# A minibinder against Hyphomonadaceae TonB

Target, protein TonB: MKLKFALSAAALSVASVFGGAAPALAEAKVVKQVAPEYPRGAERRELEGSVSLSFDVNDAGKVENVAVTDASIPGVFDAAAIKALSQWKFESGSPDAGINVTINFQL

Starting binder, 90 residues: QKKKKKDDDDNDVKYEKNKKVRKKFKESVEYQKKYFNEVKSKTGKIDKEAEKLMKLLEKAAKYPGGQDYNKALELYFKLQDRLDDKLDAQ

Backbone model:
Amino acid sequence: MKLKFALSAAALSVASVFGGAAPALAEAKVVKQVAPEYPRGAERRELEGSVSLSFDVNDAGKVENVAVTDASIPGVFDAAAIKALSQWKFESGSPDAGINVTINFQL
Amino acid sequence: QKKKKKDDDDNDVKYEKNKKVRKKFKESVEYQKKYFNEVKSKTGKIDKEAEKLMKLLEKAAKYPGGQDYNKALELYFKLQDRLDDKLDAQ
């Protein structure tokens, strides 16, 4: 019987999760979410895609400094994603910075 | 009031995010120009306000400094909405 080196060492599940999509958002308590409006030109052309953004939350729970960090189709969904995210509200009292989110646009 | 130079001087990510953000915005403006030309071609004309917005947006995309990114995005959204309206009226 070997020792219990249980090798839990291999349990270092990678944190591939900084932010990315869900985890960070799930822990930052969102109080108000605004769904993005599908851009009419994209809807007419049946385009789908995603936008990755970074943003900060200030002490009042307000979203600030929204910026696009990646986009599957540059320029198509950026404005809709930014406009929606800028209207989100988080719980006050827990400011944070450099939060990342990816918003998907599907018909 | 504010802790310090707050504004666009959020230094911990400012420089790197600005470069990447600016590059992506520049790419987005190029795409918007293609959309502008498509609308003009499909409708046969484009109004002067849309032309003005497109020029302002192209100028904002070429400005190299710490331009107010939020303001440039407002121009982008305004133009996109106007172009969408133009096609919807077809």

The site on the target includes a strand (A67 to A71), a loop (P74, G75), a helix carrying A79 and I82, and a basic patch (R40, R44, R45). The binder faces it with helices 1 and 3. All structures and outcomes here are computed rather than measured. Each round mutates the reference, the best design so far, and only improvements carry forward.

## The loop, basic patch and strand

Round 1. The Y31D/Y69F/N70L mutant should bind less avidly than the reference. Binder Y31 lies against target P74, G75 and V76, and binder Y69 against target A67, while binder N70 has no stable partner. The mutant cannot be placed reliably. Swapping a ring for a small charge may hurt at the loop, but no mutation is isolated.

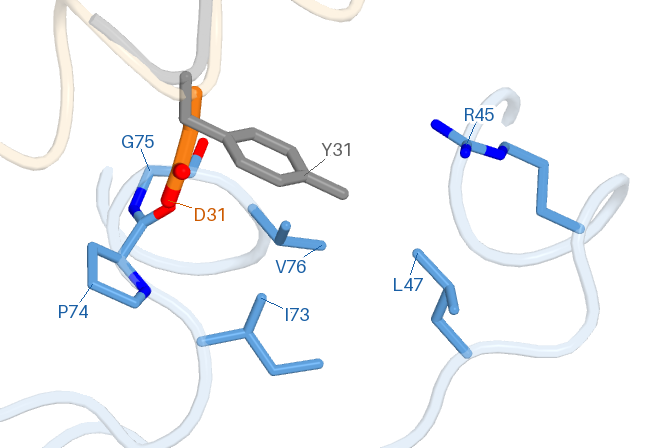
Y31D overlaid on the earlier pose near target P74, G75 and V76, with the old side chain gray, the new orange and target residues blue. The close-ups each come from a single predicted structure, whose polar contacts are dashed; the text follows the consensus of the predictions, so the two can differ.

Round 2. When D85F is introduced, the predicted complex is weaker. Binder D85, on helix 3, forms a salt bridge with target R40. Phenylalanine cannot pair with that charge, a likely cause, though the mutant's pose is uncertain.

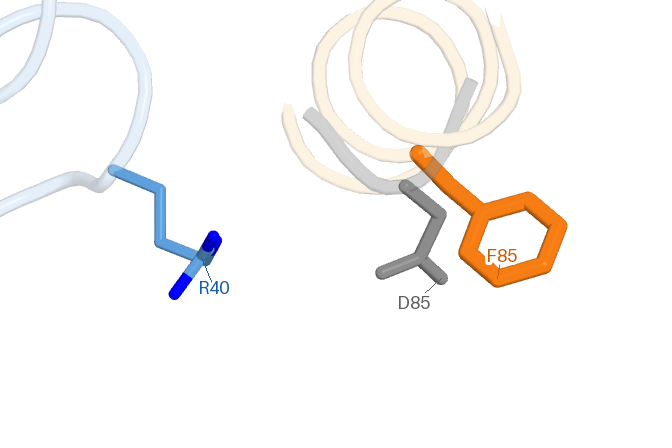
D85F beside target R40.

Round 3. Following V21I, modelled binding is enhanced, and this becomes the reference. Binder V21, on helix 1, touches target A67, whereas the larger isoleucine has no consistent contact. The binder shifts: its K24 and F25 reach target P74, its E27 leaves that proline, and its S28 trades hydrogen bonds to target G75 and D78 for contact with target I73. The benefit may therefore be indirect.

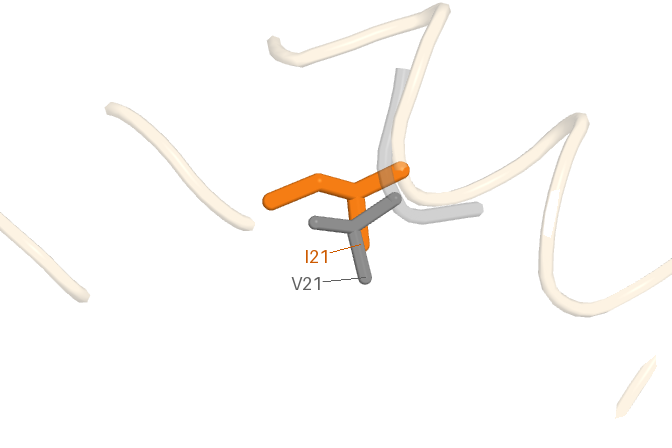
V21I, with the old binder overlaid on the new pose.

Round 4. With Y76W/D81E/D85L, binding is expected to fall far below the reference. Binder Y76 rests on target G75 and V76, while binder D81 and D85 both pair with target R40. No dependable pose emerges. A bulkier ring at the loop and a lost charge are both plausible costs.

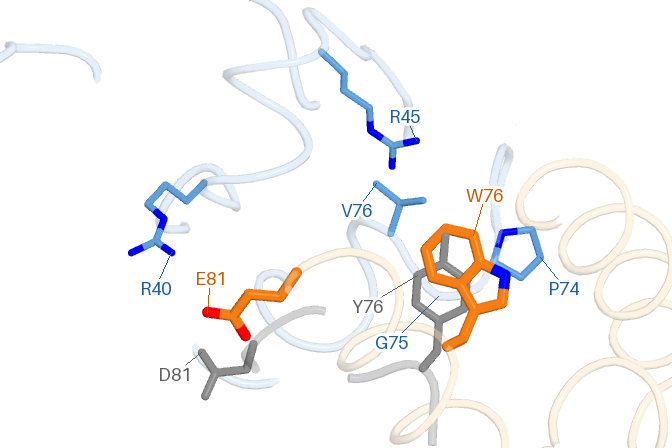
Y76W and D81E near target R40, G75 and V76.

Round 5. For D85A/D88P, the interface is predicted to bind much worse. Both binder aspartates pair with target R40, and D88 also with target R44. The mutant's placement is unresolved, but it lacks both charges, and proline may disrupt the end of helix 3.

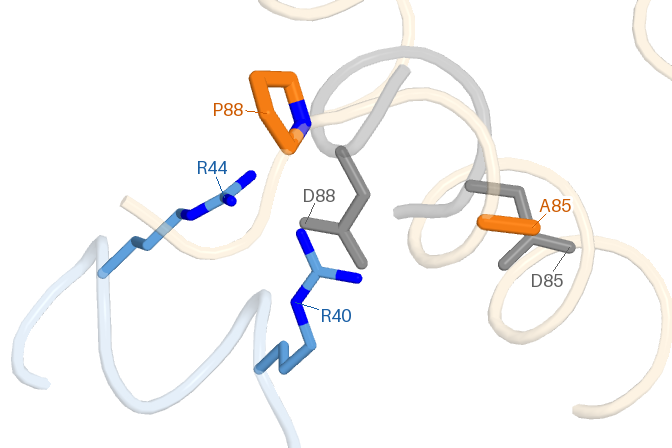
D85A and D88P near target R40 and R44.

Round 6. The K24I/N70L mutant should bind more avidly than the reference, and replaces it. Binder I24 gives up lysine's salt bridge to target D70 and nestles against target V68, D70 and P74. Binder L70 grazes target N65 and V66. The pose shifts, restoring binder contacts from position 21 to target A67, E27 to target P74, and S28 to target G75. Nonpolar packing seems to outweigh the lost bridge, though either mutation could contribute.

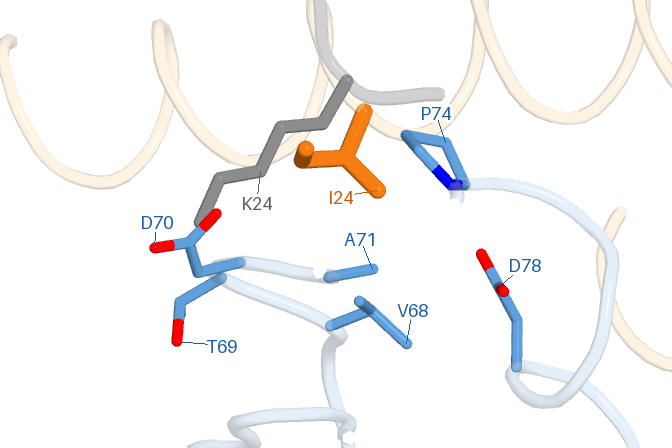
K24I near target V68, D70 and P74, with the old binder overlaid on the new pose.

## Backbone contacts along the strand and loop

Round 7. When I21K and Y69I are introduced, the modelled complex is far weaker. Binder K21 still touches target A67, but binder I69 loses tyrosine's contact there and its hydrogen bond to the target V68 backbone. The pose moves, and binder S28 and Y76 lose their bonds to target G75. These lost backbone bonds may explain the drop.

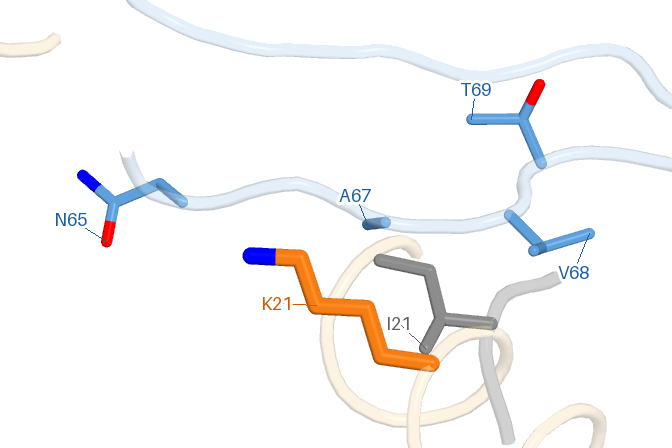
I21K near target A67, V68 and T69.

Round 8. Following Y76Q/Q80R, predicted binding is sharply reduced. Binder Y76 hydrogen-bonds to the target G75 backbone, whereas glutamine only brushes target A79. Binder R80 loses the light contacts of Q80 around the loop. Binder Q32 picks up a bond to target G75, apparently too little compensation, and binder D84 loses its bridge to target R40.

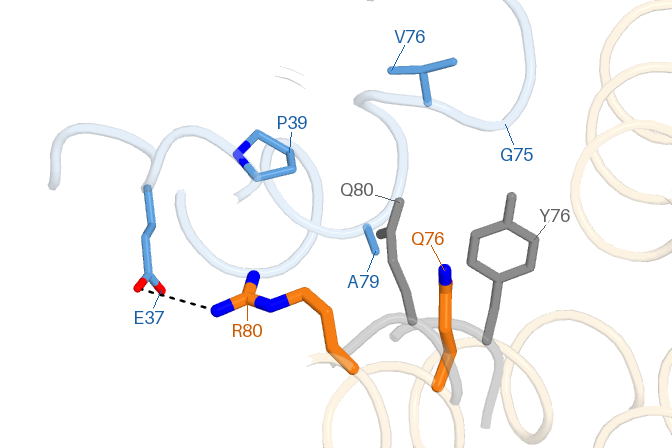
Y76Q and Q80R near target G75, V76 and A79.

Round 9. With K20I/E27M, binding is expected to decrease greatly. On helix 1, binder K20 skims target T69 and binder E27 leans on target P74. The mutant has no reliable pose, and these modest contacts do not explain so large a loss.

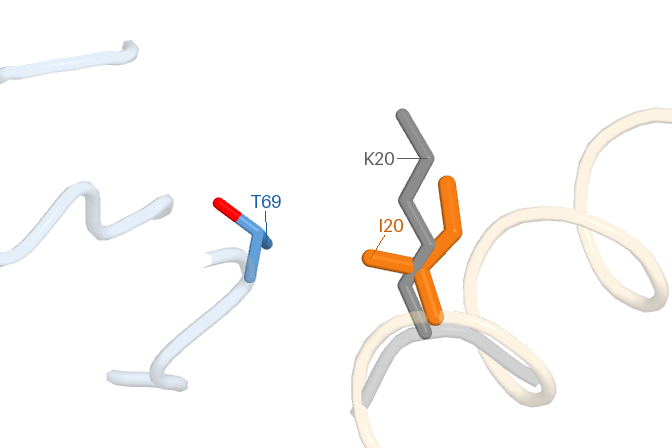
K20I overlaid on the earlier pose beside target T69.

## The target helix and the interface edges

Round 10. For F77Y/D81K, the interface is predicted to bind far better, giving a new reference. Binder Y77 keeps phenylalanine's contact with target A79 and extends to target K83, while binder L70 settles against target N65. Binder K81, however, replaces a salt bridge and backbone hydrogen bond to target R40 with a nearby like charge, and binder D84 loses its bridge too. The added packing may help, but the contacts do not fully explain the gain.

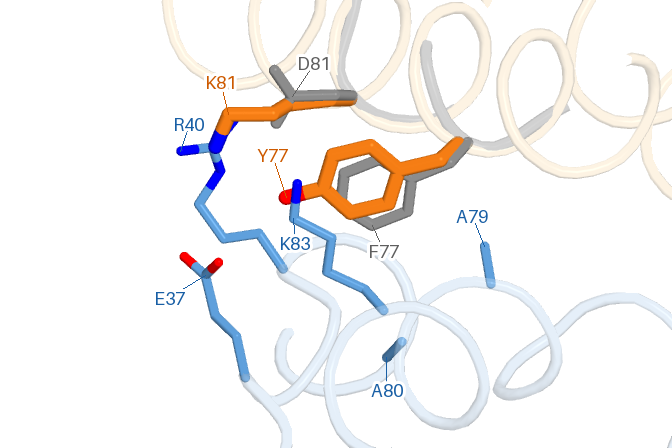
F77Y and D81K near target R40, A79 and K83.

Round 11. The I21M/D85N mutant should bind less avidly than the reference. Binder M21 retains contact with target A67, but neutral N85 loses the bridge to target R40, and binder L70 slips off target N65. As in round 2, the missing charge is a plausible cause.

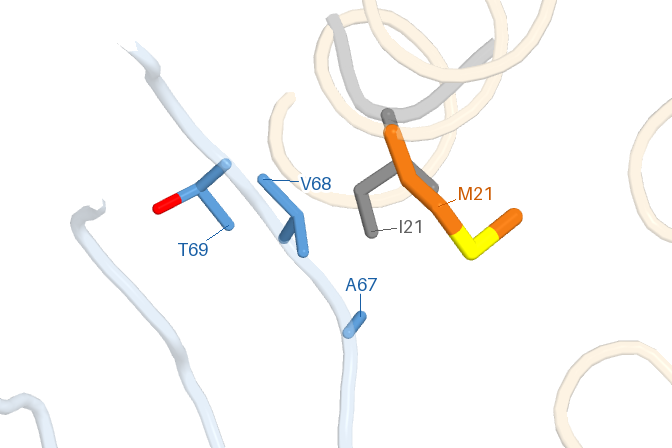
I21M near target A67, V68 and T69.

Round 12. When K20R is introduced, the computed complex is much weaker. Binder K20 lies along target T69 and D70. Arginine instead forms a salt bridge with target D70, and binder Y76 gains contact with target D78. These changes leave the loss unexplained, and show that a new salt bridge need not improve a design.

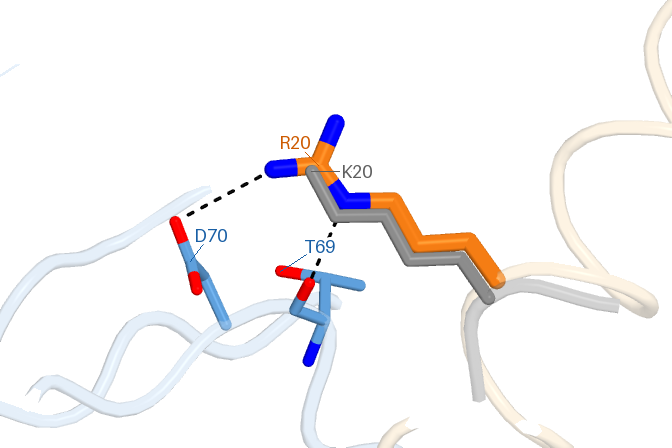
K20R beside target T69 and D70.

Round 13. Following E27W/L70N, modelled binding is greatly reduced. Binder W27 still meets target P74, while binder N70 only grazes target N65, where leucine sits snugly. Hydrogen bonds from binder K17 to target S54 and binder Q80 to target G75 also disappear, suggesting a wider loosening that either mutation could cause.

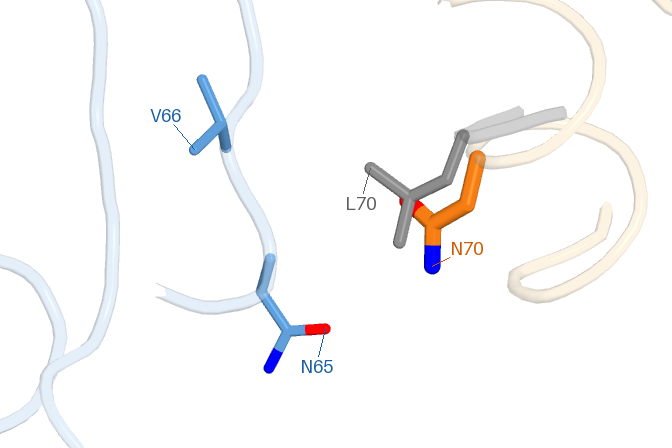
L70N beside target N65 and V66.

Round 14. With Y31E/E38F, binding is expected to drop steeply. The mutations remove binder Y31's ring from target G75 and V76, and binder E38's salt bridge to target R45. The pose is uncertain. As in round 1, an acid may be a poor match for this nonpolar surface.

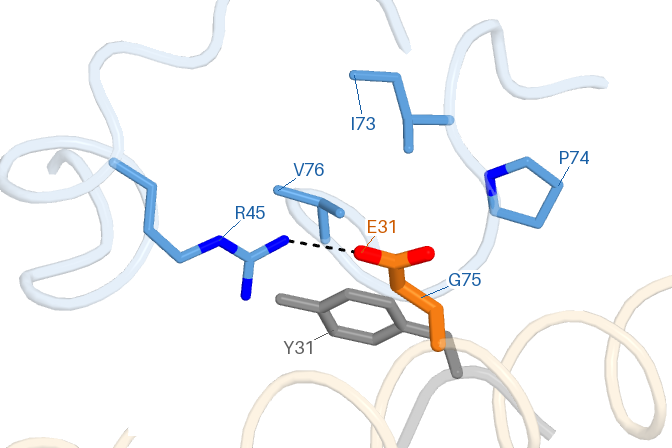
Y31E near target R45, G75 and V76.

Round 15. For K4I/K17R/L73M, the interface is predicted to bind better, and all three carry forward. Binder L73 touches target I82, whereas flexible methionine spans target D78, A79 and I82. Binder Y69 also reaches target I82, though binder L70, Y76 and Q80 shed contacts. Binder position 4 has no stable partner before or after, and R17 loses lysine's hydrogen bond to target S54. Broader coverage of the target helix may help, but the mutations are not tested separately.

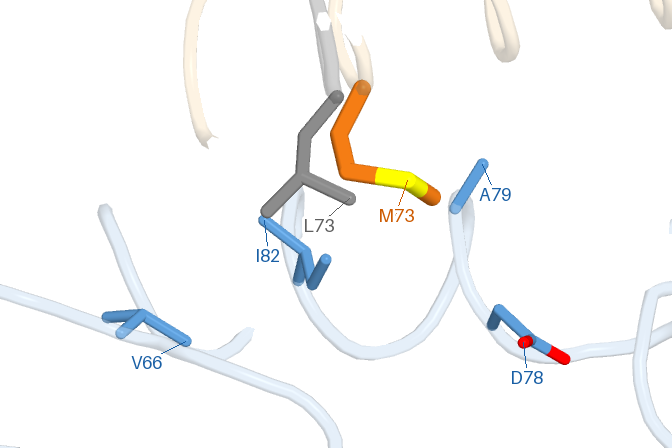
L73M near target D78, A79 and I82.

Round 16. The I21V/L70M mutant should bind about as well as the reference, which stays. Binder V21 keeps target A67 but loses target T69. Binder M70 keeps target V66 and adds target I82, and binder R17 bonds to the target N65 backbone. The gains and losses may cancel.

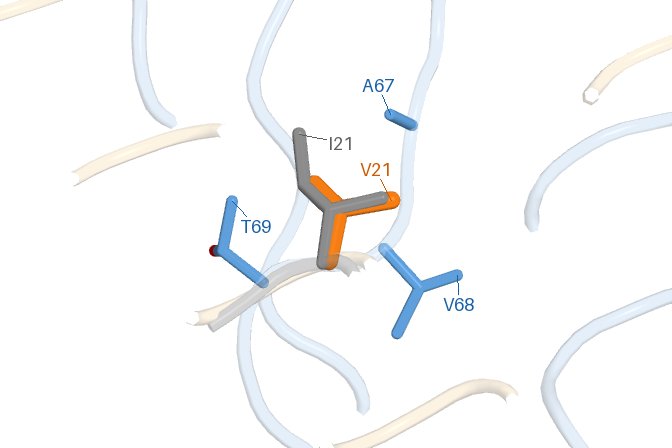
I21V near target A67, V68 and T69.

## The whole interface

The best design comes from round 15 and carries K4I, K17R, V21I, K24I, N70L, L73M, F77Y and D81K. It is predicted to bind far better than the start, with a confidently modelled interface.

Final binder: QKKIKKDDDDNDVKYERNKKIRKIFKESVEYQKKYFNEVKSKTGKIDKEAEKLMKLLEKAAKYPGGQDYLKAMELYYKLQKRLDDKLDAQ

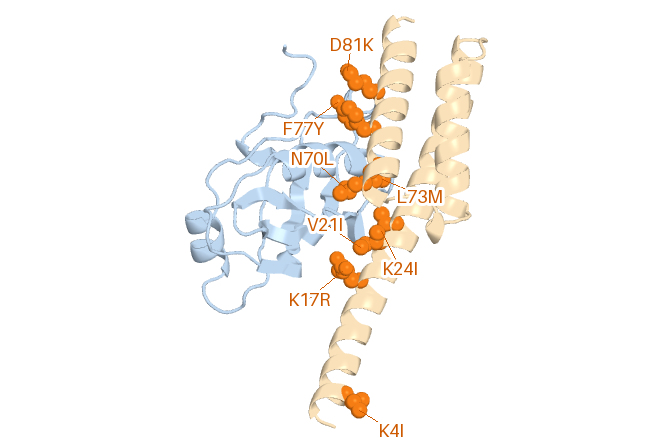
The final complex, with the target pale blue, the binder pale orange and side chains changed from the start as orange spheres.

The predictions favor nonpolar binder side chains at 21, 24 and 70 along target V66 to D70, with methionine at 73 and tyrosine at 77 against the target helix. They favor keeping binder Y31 on the loop, along with binder S28, Y69 and Y76, whose hydroxyls can bond to the target backbone. Many of these preferences rest on combined mutations.

At the basic patch, they favor acids at binder 85 and 88, while 81 tolerates lysine alongside Y77. Binder D88 pairs with target R40 and R44, and every variant replacing binder D85 fares worse, although its bridge is not a steady feature of the final model. The predictions argue against acids at binder 31, arginine at 20, proline at 88, and replacing the tyrosines at 69 and 76.